A loop tryptophan, flanked in sequence by a tyrosine and acidic residues, marks this site on a glutaredoxin family protein from Actinomycetes. The binder is an antibody Fv, numbered sequentially along each chain. All structures and binding effects here are computed, and none is measured.

Target sequence: MTTVTLIGKPGCHLCEDARAVVDAVLAEFPGVGMLERSILDDPALHERYWDEIPVVMIDDAVHTIYRVDADRLRAALAAAQA

Starting Fv: VH: QVQLQESGPGLVAPSQSLSITCTVSGFSLTEYEVNWVRQPPGKGLEWLGMIGAYGITAYNSALKSRLSISKDNSKSQVFLKMNSLHTDDTARYYCARLDDGSNAYWGQGTTVTVSS VL: DIVLTQSPASLSASVGETVTITCRASGNIYDKLAWYQQKQGKSPQLLVYYADYLKDGVPSRFSGSGSGTQYSLKINSLQPDDFGSYYCQHLRSRSSTFGGGTKLEIK

The predicted pose of the binder on its target:
């Protein structure tokens, strides 16, 4: 099962924008899971990403950081299901 | 209401150390990063360094050997220490809270004069 | 380290004019660029973050743009309250720099 992970934190405006785009795209892919993680809950994630959130992953690979492009995400998810 | 306030020594002799305290309110140091920035009289802004929610620090590479940033989460205080002061370290020193990687909230700043 | 070259260093303009201030980075900064206004004797205030996001409460006549290594702050229809100094800043990968500043004077 393909899973999209959004890494961010509470109070992050860019993270809220990224979530909105991810949610809209995932509505087109009902078989794809969604997971959110906060860098405030995991010191290793904080060490790795503290000044580079939001991070969007597809399974174990980083898809993008900062901005999420809906067309790019849609294409990447379509490819993952092929 | 988010507030930051710097408190420092005012006047310091060359070769001595500078210690400045940033006292914050309205947010937790366990959730937000704090930057230190200075501004010499009549000059521009210079980034000094920062401290993250878990205590990870980063420093201006030109000043790194002389800077130390630490914090006490329970007292809502962030500390800047600078060793081996020169007269060109005279500046207004600010602390600021990062939102989305940018300094969204600033203290009023505290002036430090380095003079014999 | 990234160097930000800000231009012009100073600028005079009249109320109602439109001005543009630029910030050029020595390498790609991935839109991690902020703009600040500083009025004389006051702390800096955030105007724009992440290149083109306007901070809440900042008048819409301010706008940020750019990508890669070239960024701009545009001020439409200058008001008397807009004079002061303007700085760009980059913060990424545990490193940060400010531009040299632009002093905007109202004629």
């Amino acid at each position: 099962m393909t899973t999209v992970t959004l890494i961010g934190k509470p109070g992050c405006h860019l993270c809220e924008d990224a979530r909105a785009v991810v949610d809209a795209v995932l509505a087109e892919f009902p078989g794809v899971g969604m997971l959110e993680r906060s860098i405030l809950d995991d010191p290793a994630l904080h060490e790795r990403y503290w000044d580079e959130i939001p991070v969007v992953m597809i399974d174990d690979a980083v898809h993008t950081i900062y901005r999420v492009d809906a067309d790019r995400l849609r294409a990447a998810l379509a490819a993952a299901q092929a | 209401q988010v507030q930051l306030q710097e408190s420092g020594p005012g006047l310091v002799a060359p070769s001595q150390s500078l210690s400045i305290t940033c006292t914050v309110s309205g947010f937790s140091l366990t959730e937000y990063e704090v930057n230190w920035v200075r501004q010499p009289p009549g000059k521009g802004l210079e980034w000094l360094g920062m401290i993250g929610a878990y205590g990870i620090t980063a420093y201006n590479s030109a000043l790194k050997s002389r800077l130390s940033i630490s914090k006490d989460n329970s007292k809502s205080q962030v500390f800047l220490k600078m060793n081996s002061l020169h007269t060109d370290d005279t500046a207004r020193y600010y602390c600021a809270r990062l939102d989305d990687g940018s300094n969204a909230y600033w203290g009023q700043g505290t002036t430090v004069t380095v003079s014999s | 380290d990234i160097v930000l070259t800000q231009s012009p260093a100073s600028l005079s303009a009249s109320v109602g004019e439109t001005v543009t201030i630029t910030c050029r980075a020595s390498g790609n900064i991935y839109d991690k660029l902020a703009w600040y206004q500083q009025k004389q004797g006051k702390s800096p205030q955030l105007l724009v973050y992440y290149a083109d996001y306007l901070k809440d409460g900042v008048p819409s006549r301010f706008s940020g743009s750019g990508s890669g290594t070239q960024y701009s702050l545009k001020i439409n229809s200058l008001q008397p309250d807009d004079f002061g100094s303007y700085y760009c800043q980059h913060l990424r990968s545990r490193s940060s720099t400010f531009g040299g500043g632009t002093k905007l004077e109202i004629k």

At the start, the heavy chain meets target K9, H13, L14 and the stretch from L40 to W50. The light chain also reaches target L14, E47 and W50, along with D17, D51, Y66 and R67. Each variant is built on and compared with the parent, the best design so far.

## Variant 1

Heavy Y54L with light Y53R and R94K ranks about level with the parent, which stays. In CDR-H2, leucine still touches target L40 and H46 but loses P43 and the hydrogen bond to the L40 backbone. Light R53 turns a hydrogen bond with target D17 into a salt bridge, though it sits near the positive R67. Light K94 keeps the salt bridge to target E47 but not the bond to its backbone.

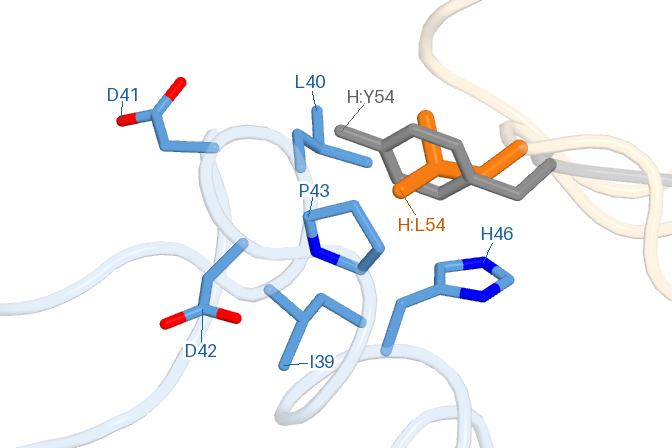
Heavy Y54L near target L40, P43 and H46, with the old side chain gray, the new one orange and target residues blue. Here and below, any dashes link polar atoms that lie close in one sampled model; a bond that most other predictions lack is treated as absent in the text.

## Variant 2

Light K32M, Y53R and S93N are together expected to enhance affinity, and all are carried forward. In CDR-L1, methionine gives up lysine's bond to the target D51 backbone but stays against Y66, a suitable ring for a nonpolar chain. Light R53 again pairs with target D17, and light N93 keeps its backbone bond to D51. The unchanged light R92 now engages target E52 and Y66, and light L91 reaches W50. No single change can be credited.

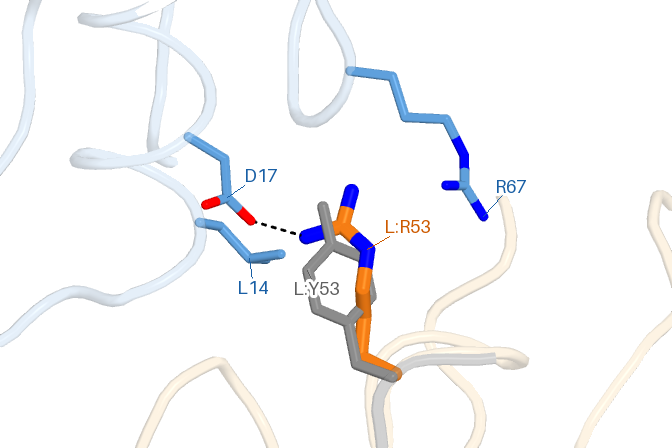
Light Y53R among target L14, D17 and R67.

## Variant 3

Heavy E33M and Y54N with light R92Y score below the parent. Heavy M33 loses the salt bridge to target K9 and the hydrogen bond to H46, while the shorter heavy N54 retains only H46. Light Y92 rests against target Y66 but has no charge to offer E52. Losing these charge pairs may contribute.

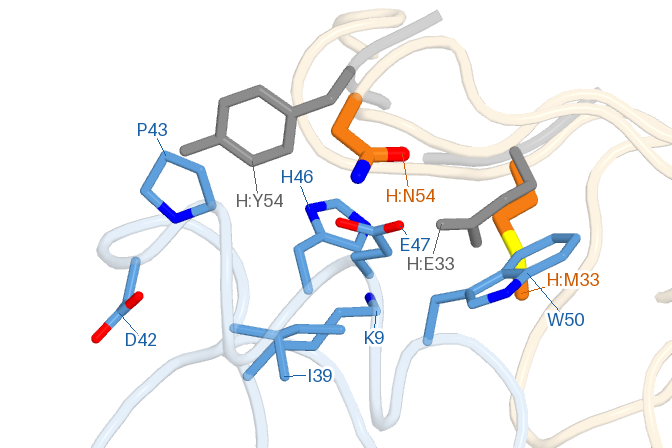
Heavy Y54N and E33M with target K9, H46 and W50.

## Variant 4

Combining heavy Y32Q and Y54L with light L91S gives a far lower rank. The complex cannot be modelled reliably. In the parent, heavy Y32 only grazes target K9 to G11, and light L91 lies against W50. Since Y54L was tolerated in variant 1, suspicion falls on the other changes.

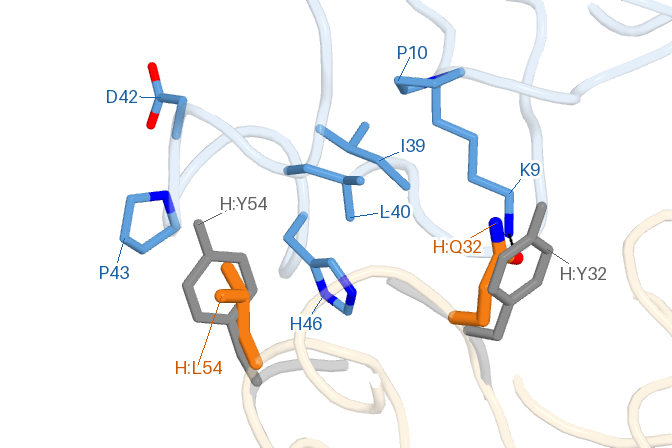
Heavy Y54L and Y32Q with target K9, P10, L40 and H46.

## Variant 5

Heavy Y54M and I56V plus light Y49Q are expected to reduce affinity. Methionine covers much of tyrosine's patch without its hydrogen bond, and heavy V56 touches target H46 instead of E47. Light Q49, in the framework, lets go of target L14, as does light R53. Uncovering that leucine is a plausible cost.

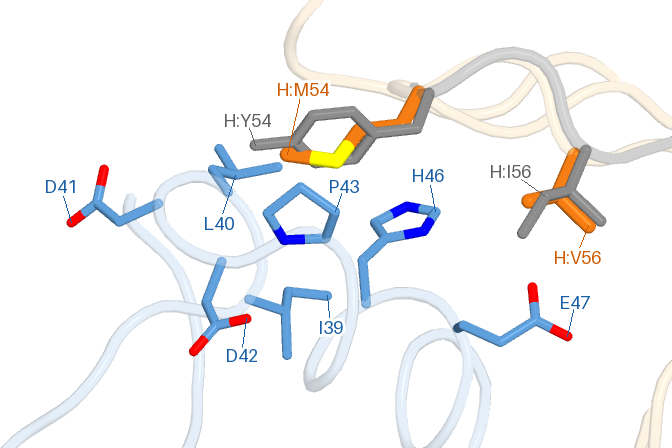
Heavy Y54M and I56V with target L40, P43, H46 and E47.

## Variant 6

With light D31K, Y50R and R94Y, the Fv is expected to be a much weaker binder. No dependable binding arrangement emerges. In the parent, light D31 pairs with target R67 and light Y50 lies against it, so positive charges at both positions probably repel it. The arginine that meets target E47, W50 and D51 is also gone.

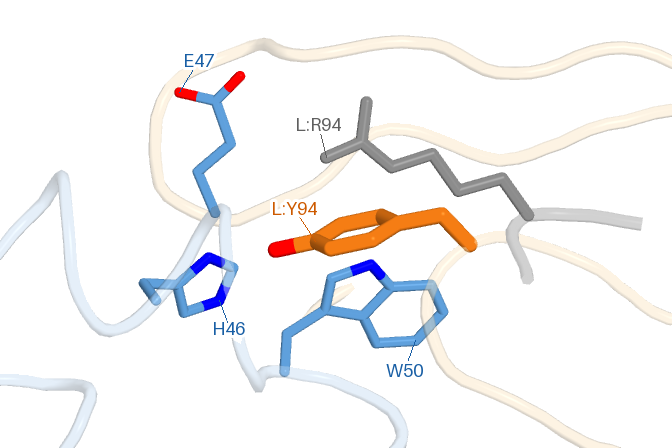
Light R94Y, laid onto the parent's pose, beside target H46, E47 and W50.

## Variant 7

Heavy A53M with light R92L and R94Y ranks far lower. Its placement on the target is uncertain. CDR-L3 loses the arginines facing the target's acidic E47, D51 and E52, and a longer side chain replaces the alanine against H46. Either could be responsible.

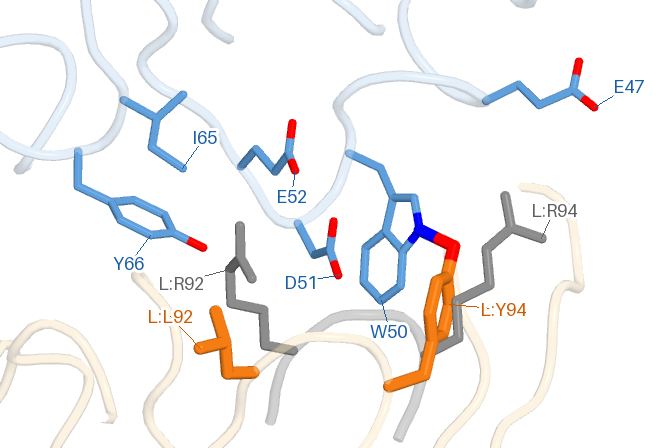
Light R94Y and R92L with target E47, W50, D51, E52 and Y66.

## Variant 8

The variant carrying heavy Y32N, heavy I56T and light R92K scores far below the parent. There is no trustworthy model to explain why. Lysine preserves the charge that faced target E52, while the heavy changes put small polar groups near K9 and E47.

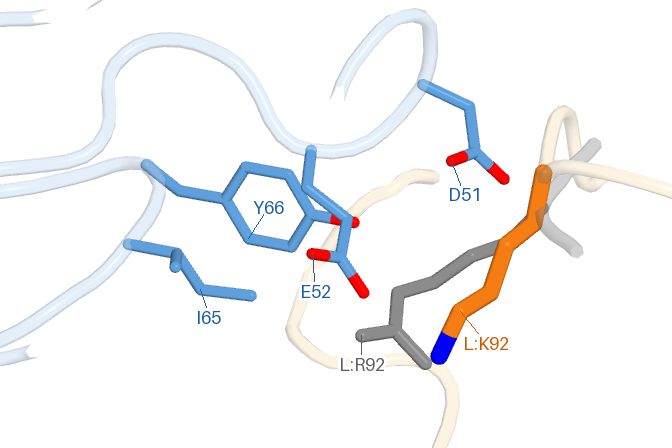
Light R92K near target D51, E52 and Y66.

## Variant 9

Heavy E33L and Y54R with light Y50W are expected to reduce affinity sharply. The binding mode is unresolved. Leucine cannot form heavy E33's salt bridge with target K9, arginine brings charge to the L40 and P43 patch, and tryptophan may fit poorly among L14, Y66 and R67.

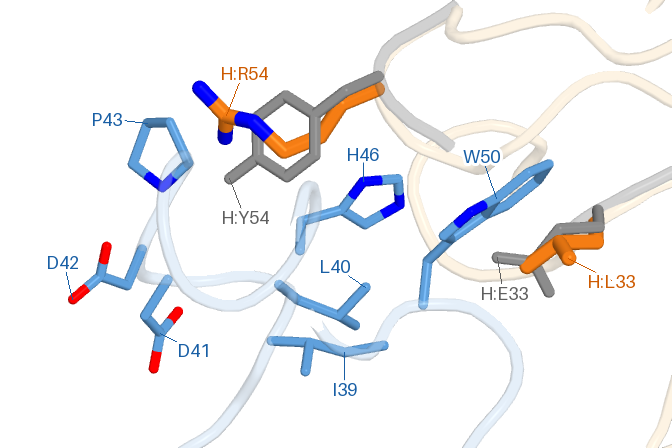
Heavy Y54R and E33L with target L40, P43, H46 and W50.

## Variant 10

Changing heavy G52N, heavy D100T and light M32S together lowers the rank greatly. The modelling gives no firm complex. In the parent's CDR-H3, D100 hydrogen-bonds to the backbone of target H13 and L14, a role well suited to a carboxylate and probably hard for threonine. Serine also offers target Y66 less surface than methionine.

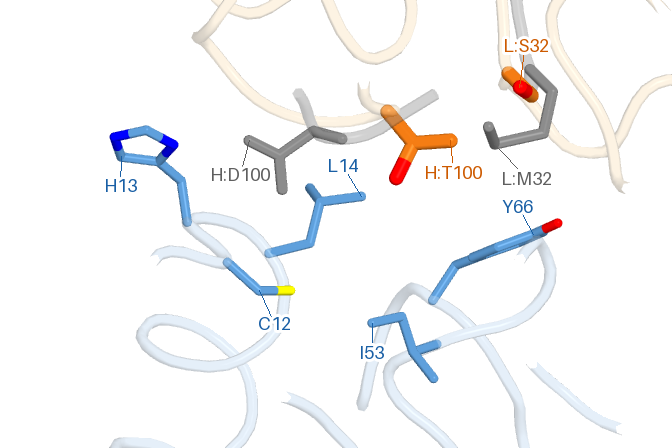
Heavy D100T and light M32S, laid onto the parent's pose, with target H13, L14 and Y66.

## Variant 11

Heavy G52S and Y54L with light N93A leave predicted affinity about unchanged, and the parent is kept. Where glycine made no lasting contact, heavy S52 hydrogen-bonds to target H46 and touches W50. Heavy E33 meanwhile loses K9 and H46, perhaps offsetting this. Light A93 still bonds to target D51, since that link uses the binder's backbone.

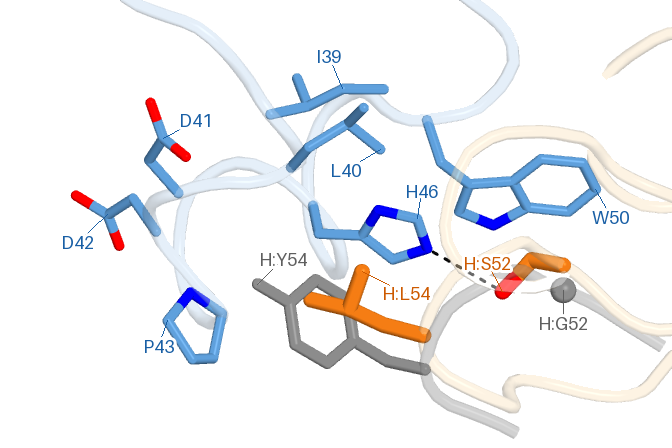
Heavy Y54L and G52S with target L40, H46 and W50.

## Variant 12

Heavy M50A alongside light Y50M and R92D ranks far below the parent. Its contacts cannot be read with confidence. Alanine offers target W50 less cover, the ring against L14, Y66 and R67 is removed, and aspartate would face the like charge of E52.

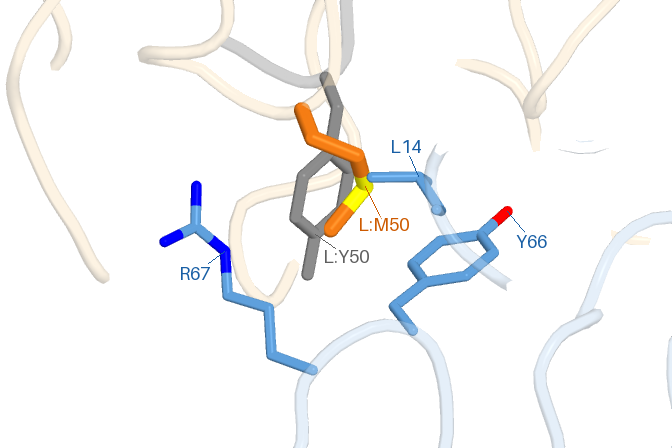
Light Y50M among target L14, Y66 and R67.

## Variant 13

Heavy Y54W with light Y49K and Y50W is expected to make a far weaker binder. Heavy W54 spreads across target L40 to P43 and H46, and bonds to the I39 backbone. Light K49, however, leaves target L14, and light W50 no longer stacks against Y66 or R67, though its backbone bonds to R67. The light chain's losses may outweigh the broader heavy contact.

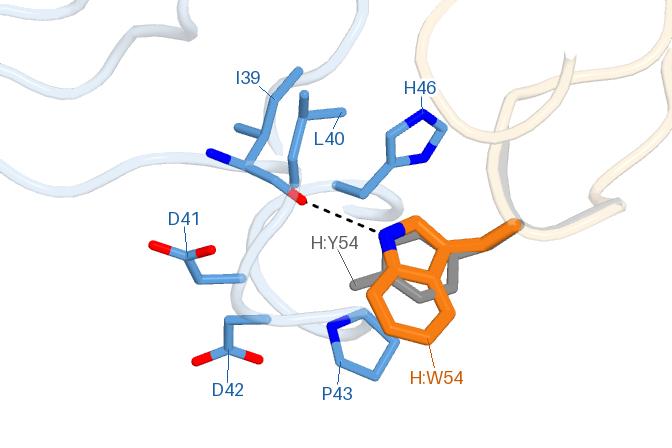
Heavy Y54W beside target I39, L40, P43 and H46.

## Variant 14

Together, heavy M50I, L98S and D100L score far lower. Heavy I50 still meets target W50, while S98 loses a marginal touch there. Heavy L100 finds target C12, L14 and I53 but cannot hydrogen-bond to H13 and L14. As in variant 10, losing the aspartate is a likely cost.

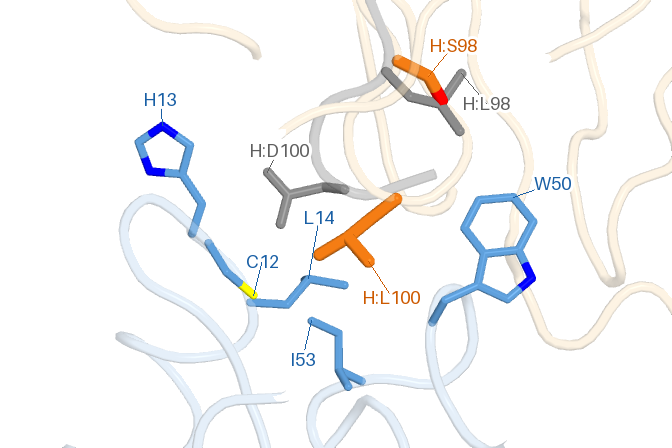
Heavy D100L and L98S with target C12, H13, L14, W50 and I53.

## Variant 15

A large drop in affinity is expected from heavy E33R and Y54R with light Y30T. Heavy R33 touches target W50 and D51 but loses K9 and H46, and its reversed charge may be unwelcome near the lysine. Heavy R54 keeps the bond to the target L40 backbone. Light T30, like the tyrosine, only brushes target Y66.

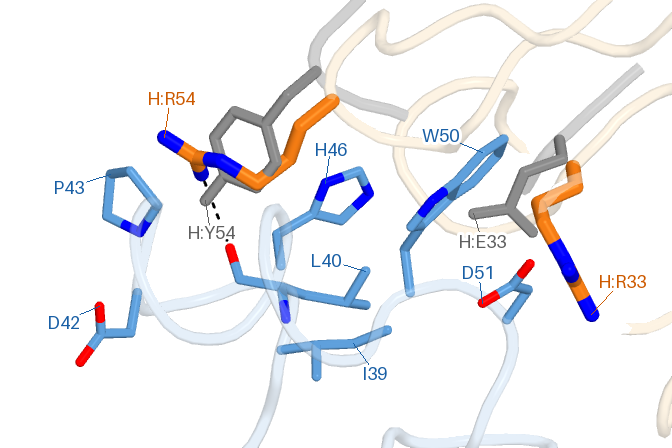
Heavy Y54R and E33R with target L40, H46, W50 and D51.

## Variant 16

Heavy G52T and Y54L with light Y30L rank far higher, and this variant becomes the parent. Heavy T52 hydrogen-bonds to target H46 and, with a methyl group that serine lacks, nestles against both H46 and W50. Light L30 makes firm contact with target Y66, and light R94 adds a bond to the R48 backbone. Heavy L54 touches only H46, and heavy E33 loses its contacts. Y54L brought no gain in earlier combinations, so heavy T52 and light L30 are the likelier contributors, though neither is isolated.

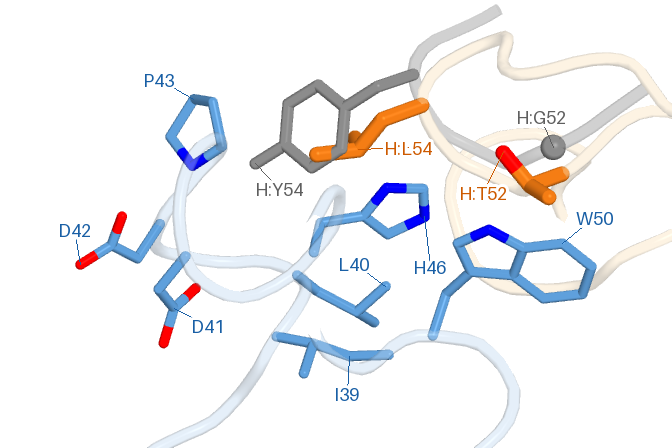
Heavy Y54L and G52T with target L40, H46 and W50.

## Variant 17

Heavy T52E and I56N with light R53K score far below the new parent. Heavy E52 hydrogen-bonds to target W50 instead of H46, and heavy N56 trades nonpolar contact with H46 and E47 for a hydrogen bond to E47. Light K53 keeps the target D17 salt bridge, while light R94 shifts its own from D51 to E47. The surface around H46 may prefer compact, less polar partners.

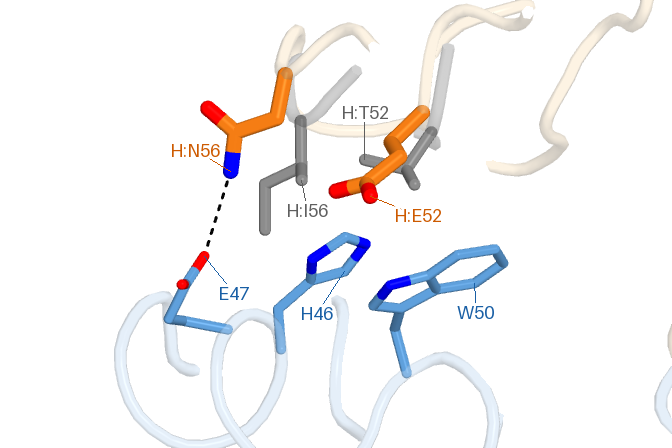
Heavy T52E and I56N with target H46, E47 and W50.

## The resulting design

Variant 16 is the best overall, ranking far above the start with a confidently modelled interface. It carries heavy G52T and Y54L, and light Y30L, K32M, Y53R and S93N.

Final Fv: VH: QVQLQESGPGLVAPSQSLSITCTVSGFSLTEYEVNWVRQPPGKGLEWLGMITALGITAYNSALKSRLSISKDNSKSQVFLKMNSLHTDDTARYYCARLDDGSNAYWGQGTTVTVSS VL: DIVLTQSPASLSASVGETVTITCRASGNILDMLAWYQQKQGKSPQLLVYYADRLKDGVPSRFSGSGSGTQYSLKINSLQPDDFGSYYCQHLRNRSSTFGGGTKLEIK

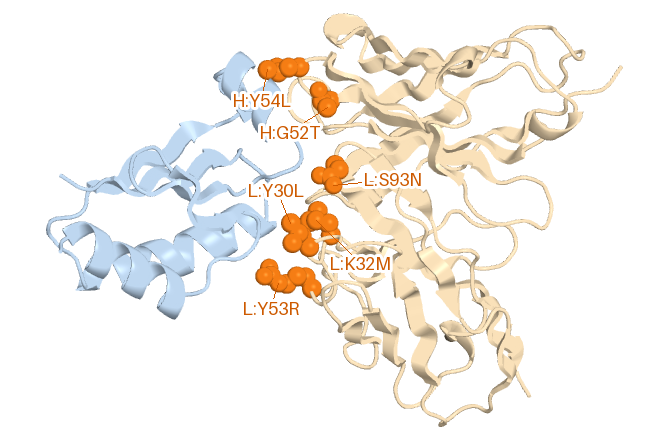
The final complex, with the target pale blue, the binder pale orange and side chains that differ from the start as orange spheres.

## What the target wants

Because changes came in groups, these preferences are inferences. The predictions favor compact, largely nonpolar side chains around target H46 and W50: heavy M50, L54 and I56, with T52 supplying a hydrogen bond. Target Y66 suits aliphatic residues at light 30 and 32, and L14 suits the tyrosines at light 49 and 50.

The favored polar partners are heavy D100 for the target H13 and L14 backbone, light D31 and D52 for R67, and arginines at light 53, 92 and 94 for D17, E52 and D51 respectively. The salt bridge from heavy E33 to target K9 appears dispensable, and light 93 works through its backbone.

The predictions argue against replacing heavy D100, light Y49, Y50 or R92, putting tyrosine at light 94, or adding further positive charge beside target R67. They also disfavor charge at heavy 52 or 54, and give no support to extra bulk at heavy 54.